Nanobody design against a lipocalin-like domain

A glutamate on one strand of the target, met in the starting model by a serine, an arginine and a lysine from the nanobody, is the most distinctive residue of this site. The target is a lipocalin-like domain-containing protein from Pseudomonadota. All structures and effects described here are computed, and none has been confirmed by experiment.

Target sequence: MKNAIFLILTLAASSLSFADHHSLTLEAREAQTEWTITSIDLISTESVITVERDAGEEGRTYVSYHLSYDNNGNGGTYTANARGYVDANTVTSAYAAGVWNRDGILVIMDEIVSHSDGTKTVGRITINPLERTMVMVQYTLD

Starting nanobody: DVQLQASGGGSVQAGGSLRLSCVASQNIIRFNSLGWYRQVPGSQRERVALIVFDAETYAGSVEGRFTISRDNAKNSIYLQMNNLKPEDSAVYYCRAKNSLAYWGQGTQVTVSS

Here is the predicted structure of the unmutated complex.
């Protein structure tokens, strides 16, 4: 019952799209992606987390997350810079800003991403430092 | 449930041109990677051209001769193929991908010498 209720609420939230004037519509980008944490640098005023993902023929992407702490270190804001190396002559980039909070050992991040092609996406990210993984789900913001 | 419909294949003589089209059933803006692959019988499907976000990448064998493009308003991906050679003969498949890939049914290109 609990899992079914949670799933129903999740599906209902993703399908709700109301007024078009001052409303924001999120359309899911098909599937989540999984990234590898390459470093976690702990600095007194921020944490820097770097990740990478090998997408085969789409190239390899690196992201640096700069997490600032707000009150007692259980949340804050962040910025991110991404660079995708598609092939020897082809590079993409993106910039993101968002908020983060801890959920136990996990770091949950919510962001808006500005891609070099002018598109905007919204992302939910879960970082698991113990497993050295980051999982990202993206939505189109248009 | 993304459906892709490829068209525009045919027979041409070497040096000729063809334009392939691929129409998607959903907004193509939602995919990070859009592209064309080709396959001859008995070989693996090979990359021809991709659009990855705003970047285009081409197989070395087609660079300078083929141009990939898209029209978001028409949910369409195109491949302009110029100066065609007999080794370009293959079934061409369009693909849209994030983590999962969706493929068109293919369209045959035959280039006679």
């Amino acid at each position: 019952m609990k899992n079914a209720i949670f799933l129903i609420l999740t599906l209902a939230a993703s399908s709700l799209s109301f007024a078009d004037h001052h409303s924001l519509t999120l359309e899911a980008r098909e599937a989540q992606t999984e990234w590898t944490i390459t470093s976690i640098d702990l600095i007194s005023t921020e944490s820097v987390i770097t990740v990478e993902r090998d997408a085969g023929e789409e190239g390899r992407t690196y992201v640096s997350y700069h997490l600032s702490y707000d009150n007692n270190g259980n949340g804050g804001t962040y910025t991110a810079n991404a660079r995708g190396y598609v092939d020897a002559n082809t590079v993409t980039s993106a910039y993101a800003a968002g908020v983060w909070n801890r959920d136990g050992i996990l770091v949950i991040m919510d962001e808006i991403v500005s891609h070099s092609d002018g598109t905007k996406t919204v992302g939910r990210i879960t970082i698991n430092p113990l497993e050295r993984t980051m999982v990202m789900v993206q939505y189109t913001l248009d | 449930d993304v459906q892709l419909q490829a068209s525009g294949g045919g027979s041409v003589q070497a040096g000729g041109s063809l334009r392939l089209s691929c129409v998607a059933s959903q907004n193509i803006i939602r995919f990070n990677s859009l592209g064309w692959y080709r396959q001859v019988p008995g070989s693996q499907r090979e990359r021809v051209a991709l659009i990855v976000f705003d970047a285009e990448t081409y197989a070395g064998s087609v660079e300078g001769r083929f141009t990939i493009s898209r029209d978001n308003a028409k949910n369409s991906i195109y491949l302009q193929m110029n100066n065609l050679k007999p080794e370009d003969s293959a079934v061409y498949y369009c693909r849209a991908k994030n983590s999962l890939a969706y493929w068109g049914q293919g369209t045959q290109v035959t280039v006679s010498s």

Numbering is sequential along each chain and follows no antibody scheme. The glutamate is target E58, in an acidic site that also includes E27, E30, E57, D87 and D117. Mutations are always in the nanobody, and target residues are labelled as such. Each candidate is compared with the parent sequence, the best design so far.

1. R95→F and Y102→F alter CDR3, where R95 forms a salt bridge with target E58 and Y102 hydrogen-bonds to target E30. When they enter the parent sequence, predicted binding is greatly weakened. No reliable complex emerges, plausibly because phenylalanine offers these carboxylates neither a charge nor a hydrogen bond.

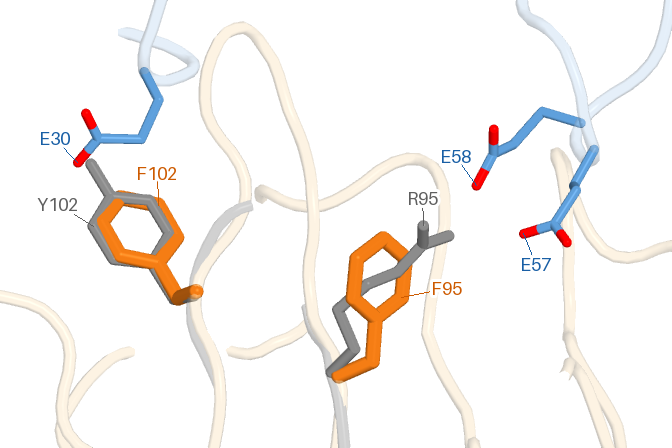
R95→F and Y102→F, overlaid on the parent pose near target E30, E57 and E58, with old side chains gray, new ones orange and target residues blue. The close-ups each come from a single predicted structure, whose polar contacts are dashed; the text follows the consensus of the predictions, so the two can differ.

2. I29→T in CDR1 joins F53→V, E56→D and T57→Y in CDR2. I29 rests on target T119 and F53 on target H115, while E56 grazes target T90 and T57 meets target V86 and D87. The predicted outcome is a large loss of affinity. The pose becomes uncertain; lost aromatic packing at 53 or crowding at 57 could be responsible.

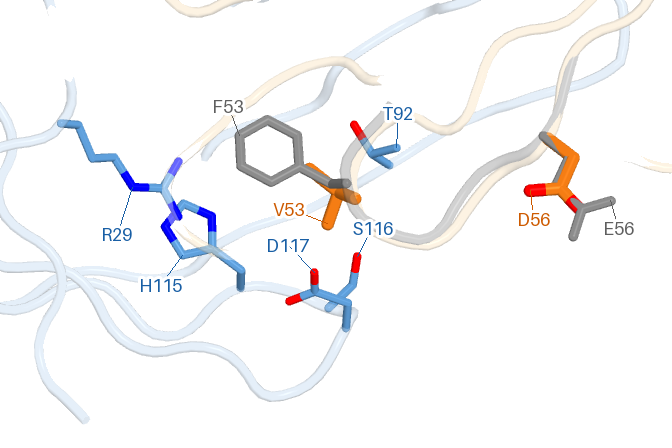
F53→V and E56→D, overlaid on the parent pose near target T92, H115 and D117.

3. S33→H replaces a CDR1 hydrogen bond donor to target E58, and Y58→F changes a CDR2 residue with no persistent contact. This candidate may well bind far less tightly than the parent sequence, by prediction. It has no dependable pose, perhaps because a ring cannot fit where serine approaches the carboxylate.

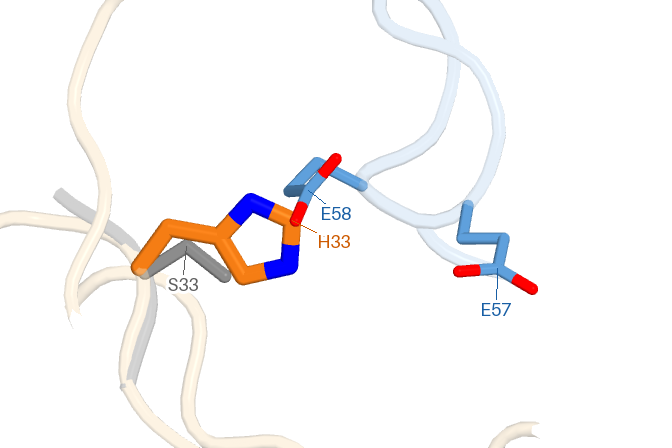
S33→H, overlaid on the parent pose beside target E57 and E58.

4. N32→V, D54→E, E56→Y and Y102→W span all the CDRs. N32, D54 and Y102 hydrogen-bond to target R29, S116 and E30 respectively, and E56 skims target T90. With these mutations, modelled binding is much weaker. The complex is poorly defined, and added bulk at 56 and 102 is one possible cause.

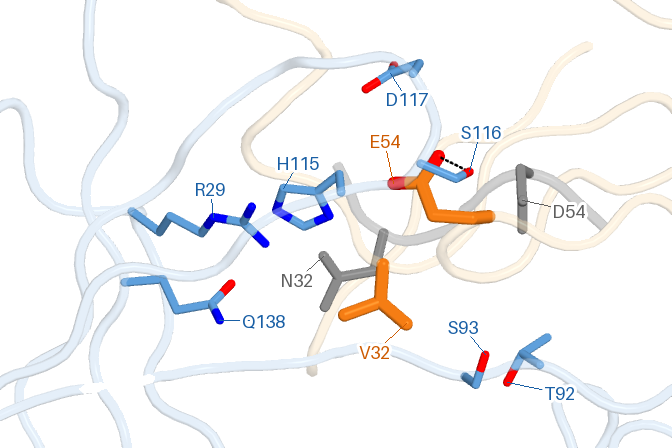
D54→E and N32→V, with target R29, S116 and D117.

5. D54→Y, T57→D, K97→Y and N98→Y change CDR2 and CDR3. D54 and T57 hydrogen-bond to target S116 and D87, K97 pairs with target E58, and N98 brushes target R29 and E30. The prediction is a steep drop in affinity, with no trustworthy pose. Removing a positive charge and placing aspartate beside target D87 both seem ill suited to this acidic surface.

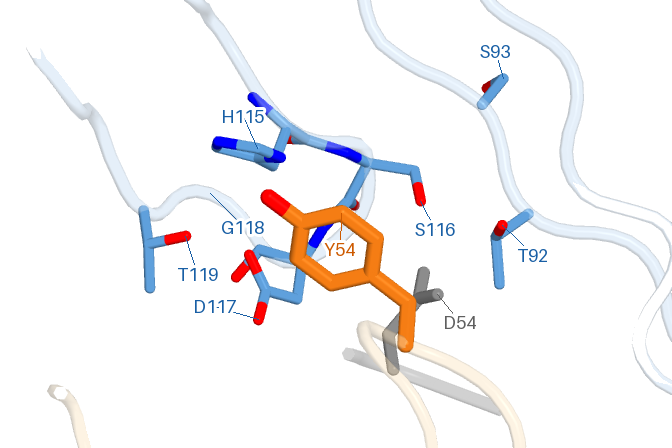
D54→Y, overlaid on the parent pose near target H115, S116 and D117.

6. V52→P and D54→S fall in CDR2, where V52 lies against target E58 and V86, and D54 against target S116 and D117. The candidate is expected to bind much less tightly, and its placement is unresolved. Proline may distort the backbone leading into the loop, though the serine could also contribute.

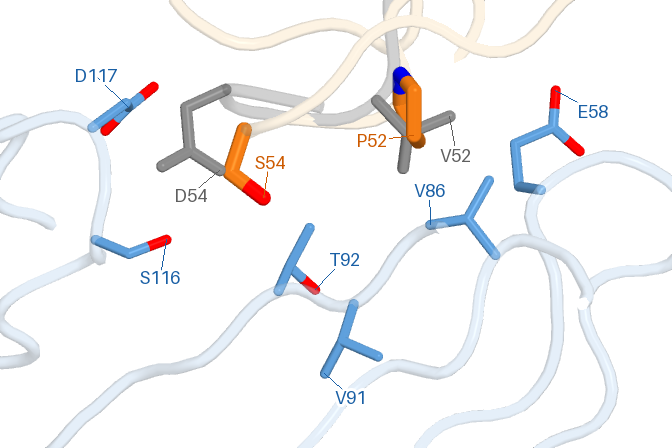
V52→P and D54→S, overlaid on the parent pose near target E58, V86 and S116.

7. R30→L, E56→Y, T57→I and S99→V make the loops more hydrophobic. R30 pairs with target E30 and bonds to the target A28 backbone, E56 grazes target T90, T57 hydrogen-bonds to target D87, and S99 to the target Q32 backbone. Once they are introduced, predicted binding weakens sharply. No convincing pose remains, possibly because target carboxylates lose their partners at 30 and 57.

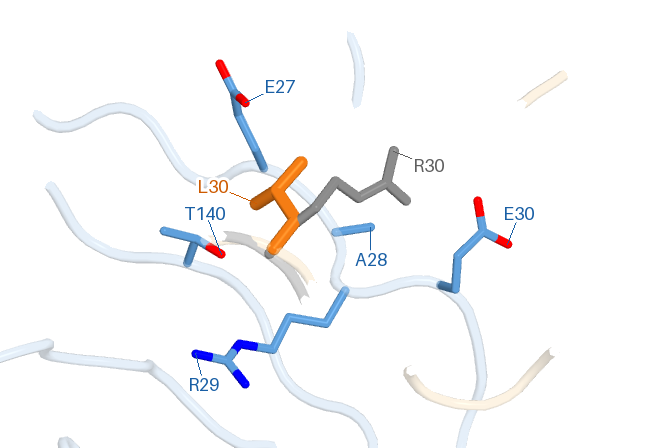
R30→L, overlaid on the parent pose near target E27, A28 and E30.

8. I29→T, D54→E, S99→E and Y102→V replace residues touching target T119, S116, Q32 and E30 respectively. Predicted affinity is essentially unchanged, and the parent sequence stays. T29 only brushes target R29 and T140, E54 lies on target D117 without the bond to target S116, and V102 has no lasting contact. E99 gains a salt bridge to target R53, which may offset these losses; alternatively, the lost contacts matter little.

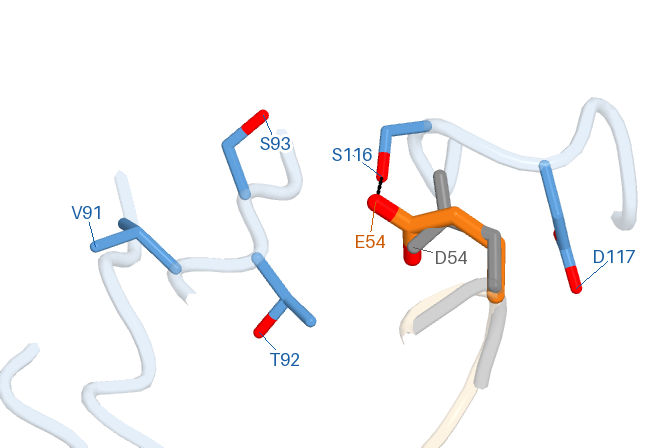
D54→E, with target T92, S116 and D117.

9. R30→L and D54→T replace partners of target E30 and S116. They come with A55→G and L100→V, at residues lightly touching target T90 to T92 and target A31 respectively. This candidate is predicted to bind far less tightly and finds no settled pose. As in candidate 7, losing the positive charge at 30 is a suspect, but it is not isolated.

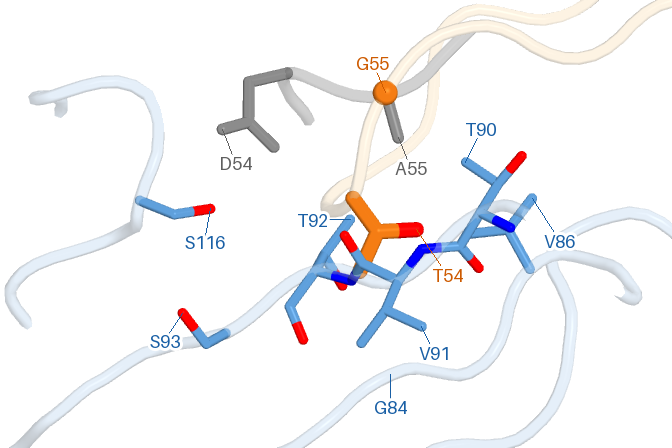
D54→T and A55→G, overlaid on the parent pose near target T90, T92 and S116.

10. S33→Y and R95→Y replace partners of target E58, L50→V shortens a residue resting on target E57, and S99→R replaces a partner of the target Q32 backbone. With this set, computed binding is greatly weakened. The model cannot place the nanobody reliably, perhaps because tyrosines crowd target E58 while removing a salt bridge.

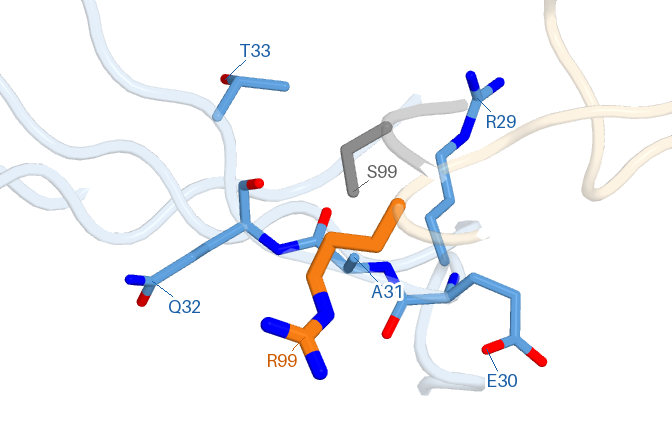
S99→R, overlaid on the parent pose near target E30, A31 and Q32.

11. R30→K, N32→Y, E56→L and S99→A change residues that meet target A28 and E30, R29, T90 and Q32 respectively. The predicted outcome is a gain of affinity, and this becomes the parent sequence. K30 forms a salt bridge with target E27, Y32 lies against target E58, and A99 against target A31. L56 still only grazes target T90, and Y102 leaves target E30. Keeping a positive charge, adding packing and shedding an acid may all help, but their shares cannot be separated.

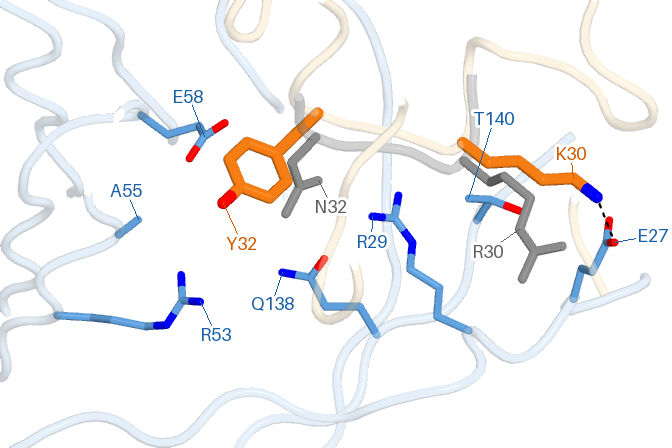
R30→K and N32→Y, with target E27, R29 and E58.

12. S33→G, L50→D, F53→M and L56→Y are made in the new parent sequence. S33 bonds to target E58, L50 rests on target E57, F53 covers target T92, H115 and D117, and L56 skims target T90. The candidate is expected to bind far less tightly, and no clear pose is found. Aspartate at 50 probably repels target E57, while glycine gives up the serine's hydrogen bond.

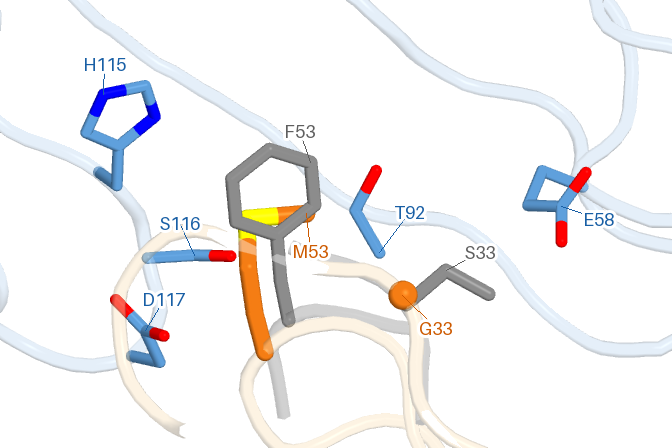
F53→M and S33→G, overlaid on the parent pose near target E58, T92 and H115.

13. F53→V and T57→D alter CDR2 residues that lie on target T92, H115 and D117, and on target V86 and D87, respectively. When both are introduced, predicted binding falls steeply. The pose is unreliable, as in the earlier candidates carrying either mutation. Valine likely covers too little surface, and aspartate would face another acid.

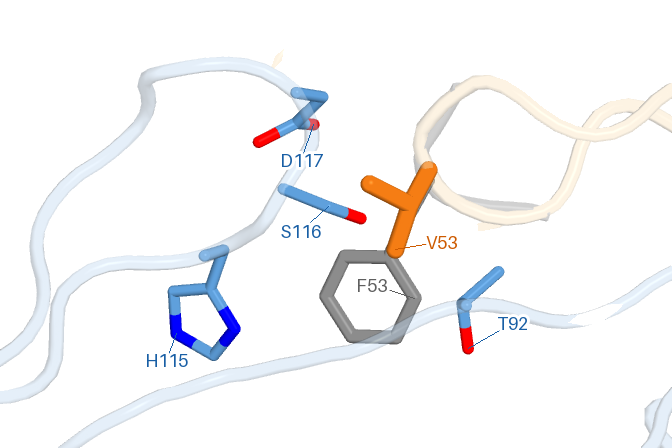
F53→V, overlaid on the parent pose near target T92, H115 and D117.

14. D54→E lengthens the partner of target S116 and D117, and Y102→E replaces a residue now without stable contact. The prediction is a large loss of affinity, with an uncertain pose. Candidate 8 tolerates E54 in a different background, so suspicion leans toward the new negative charge at 102, which may repel target E30.

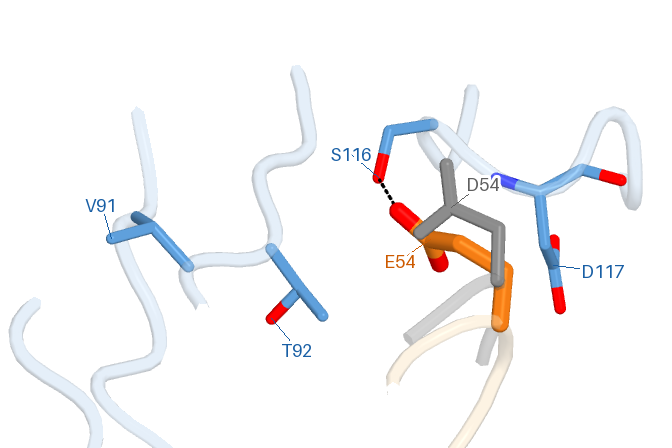
D54→E, with target V91, T92, S116 and D117.

15. A55→G in CDR2 and N98→S in CDR3 shrink residues resting on target T90 and R29 respectively. This candidate may well bind much more tightly than the parent sequence, by prediction, and it is carried forward. G55 lightly touches target T90 and T92, and S98 stays against target R29. These contacts do not explain the gain. Smaller residues may let the loops settle closer, although G55 also appears in the much poorer candidate 9.

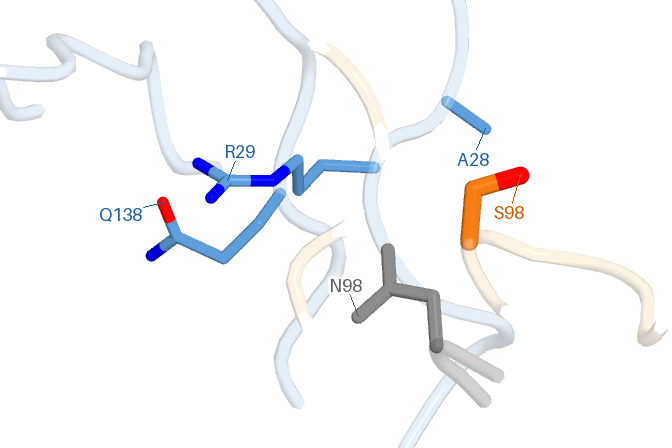
N98→S, with target A28, R29 and Q138.

Candidate 15 is the best design overall, combining R30→K, N32→Y, A55→G, E56→L, N98→S and S99→A. Its predicted binding is far better than that of the start, with moderate confidence in the interface.

Final nanobody: DVQLQASGGGSVQAGGSLRLSCVASQNIIKFYSLGWYRQVPGSQRERVALIVFDGLTYAGSVEGRFTISRDNAKNSIYLQMNNLKPEDSAVYYCRAKSALAYWGQGTQVTVSS

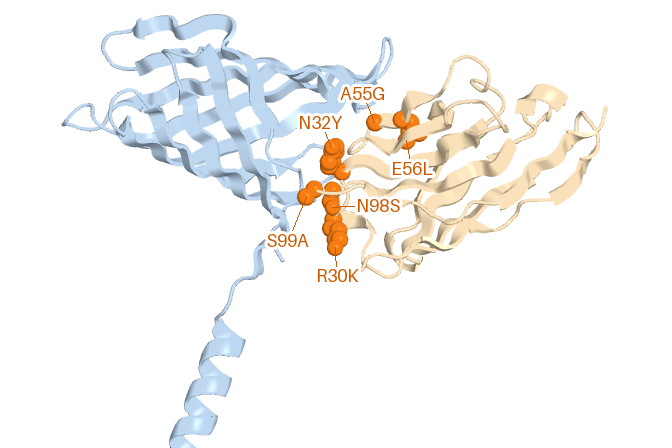
The final complex, with the target pale blue, the nanobody pale orange and side chains that differ from the start as orange spheres.

Because mutations always come in groups, the preferences at individual positions are inferences. The predictions favor positive charges and hydrogen bond donors facing the target's acids. R95, K97 and a small S33 surround target E58, and K30 pairs with target E27. Framework Y37 hydrogen-bonds to target E57, with R47 and L50 packed alongside.

In CDR2, they favor V52 against target V86, an aromatic F53 over target T92 and H115, D54 bonded to target S116, and T57 bonded to target D87. Small residues at 55, 98 and 99 accompany close backbone approaches: in the final model, the backbone of L56 bonds to target T90, and those of K30 and A99 to target R29. Y32 now packs on target R29 and E30.

The predictions argue against new acids at 50, 57 or 102, rings at 33, 95 or 97, and proline at 52. They also discourage losing the positive charge at 30 or the aromatic ring at 53.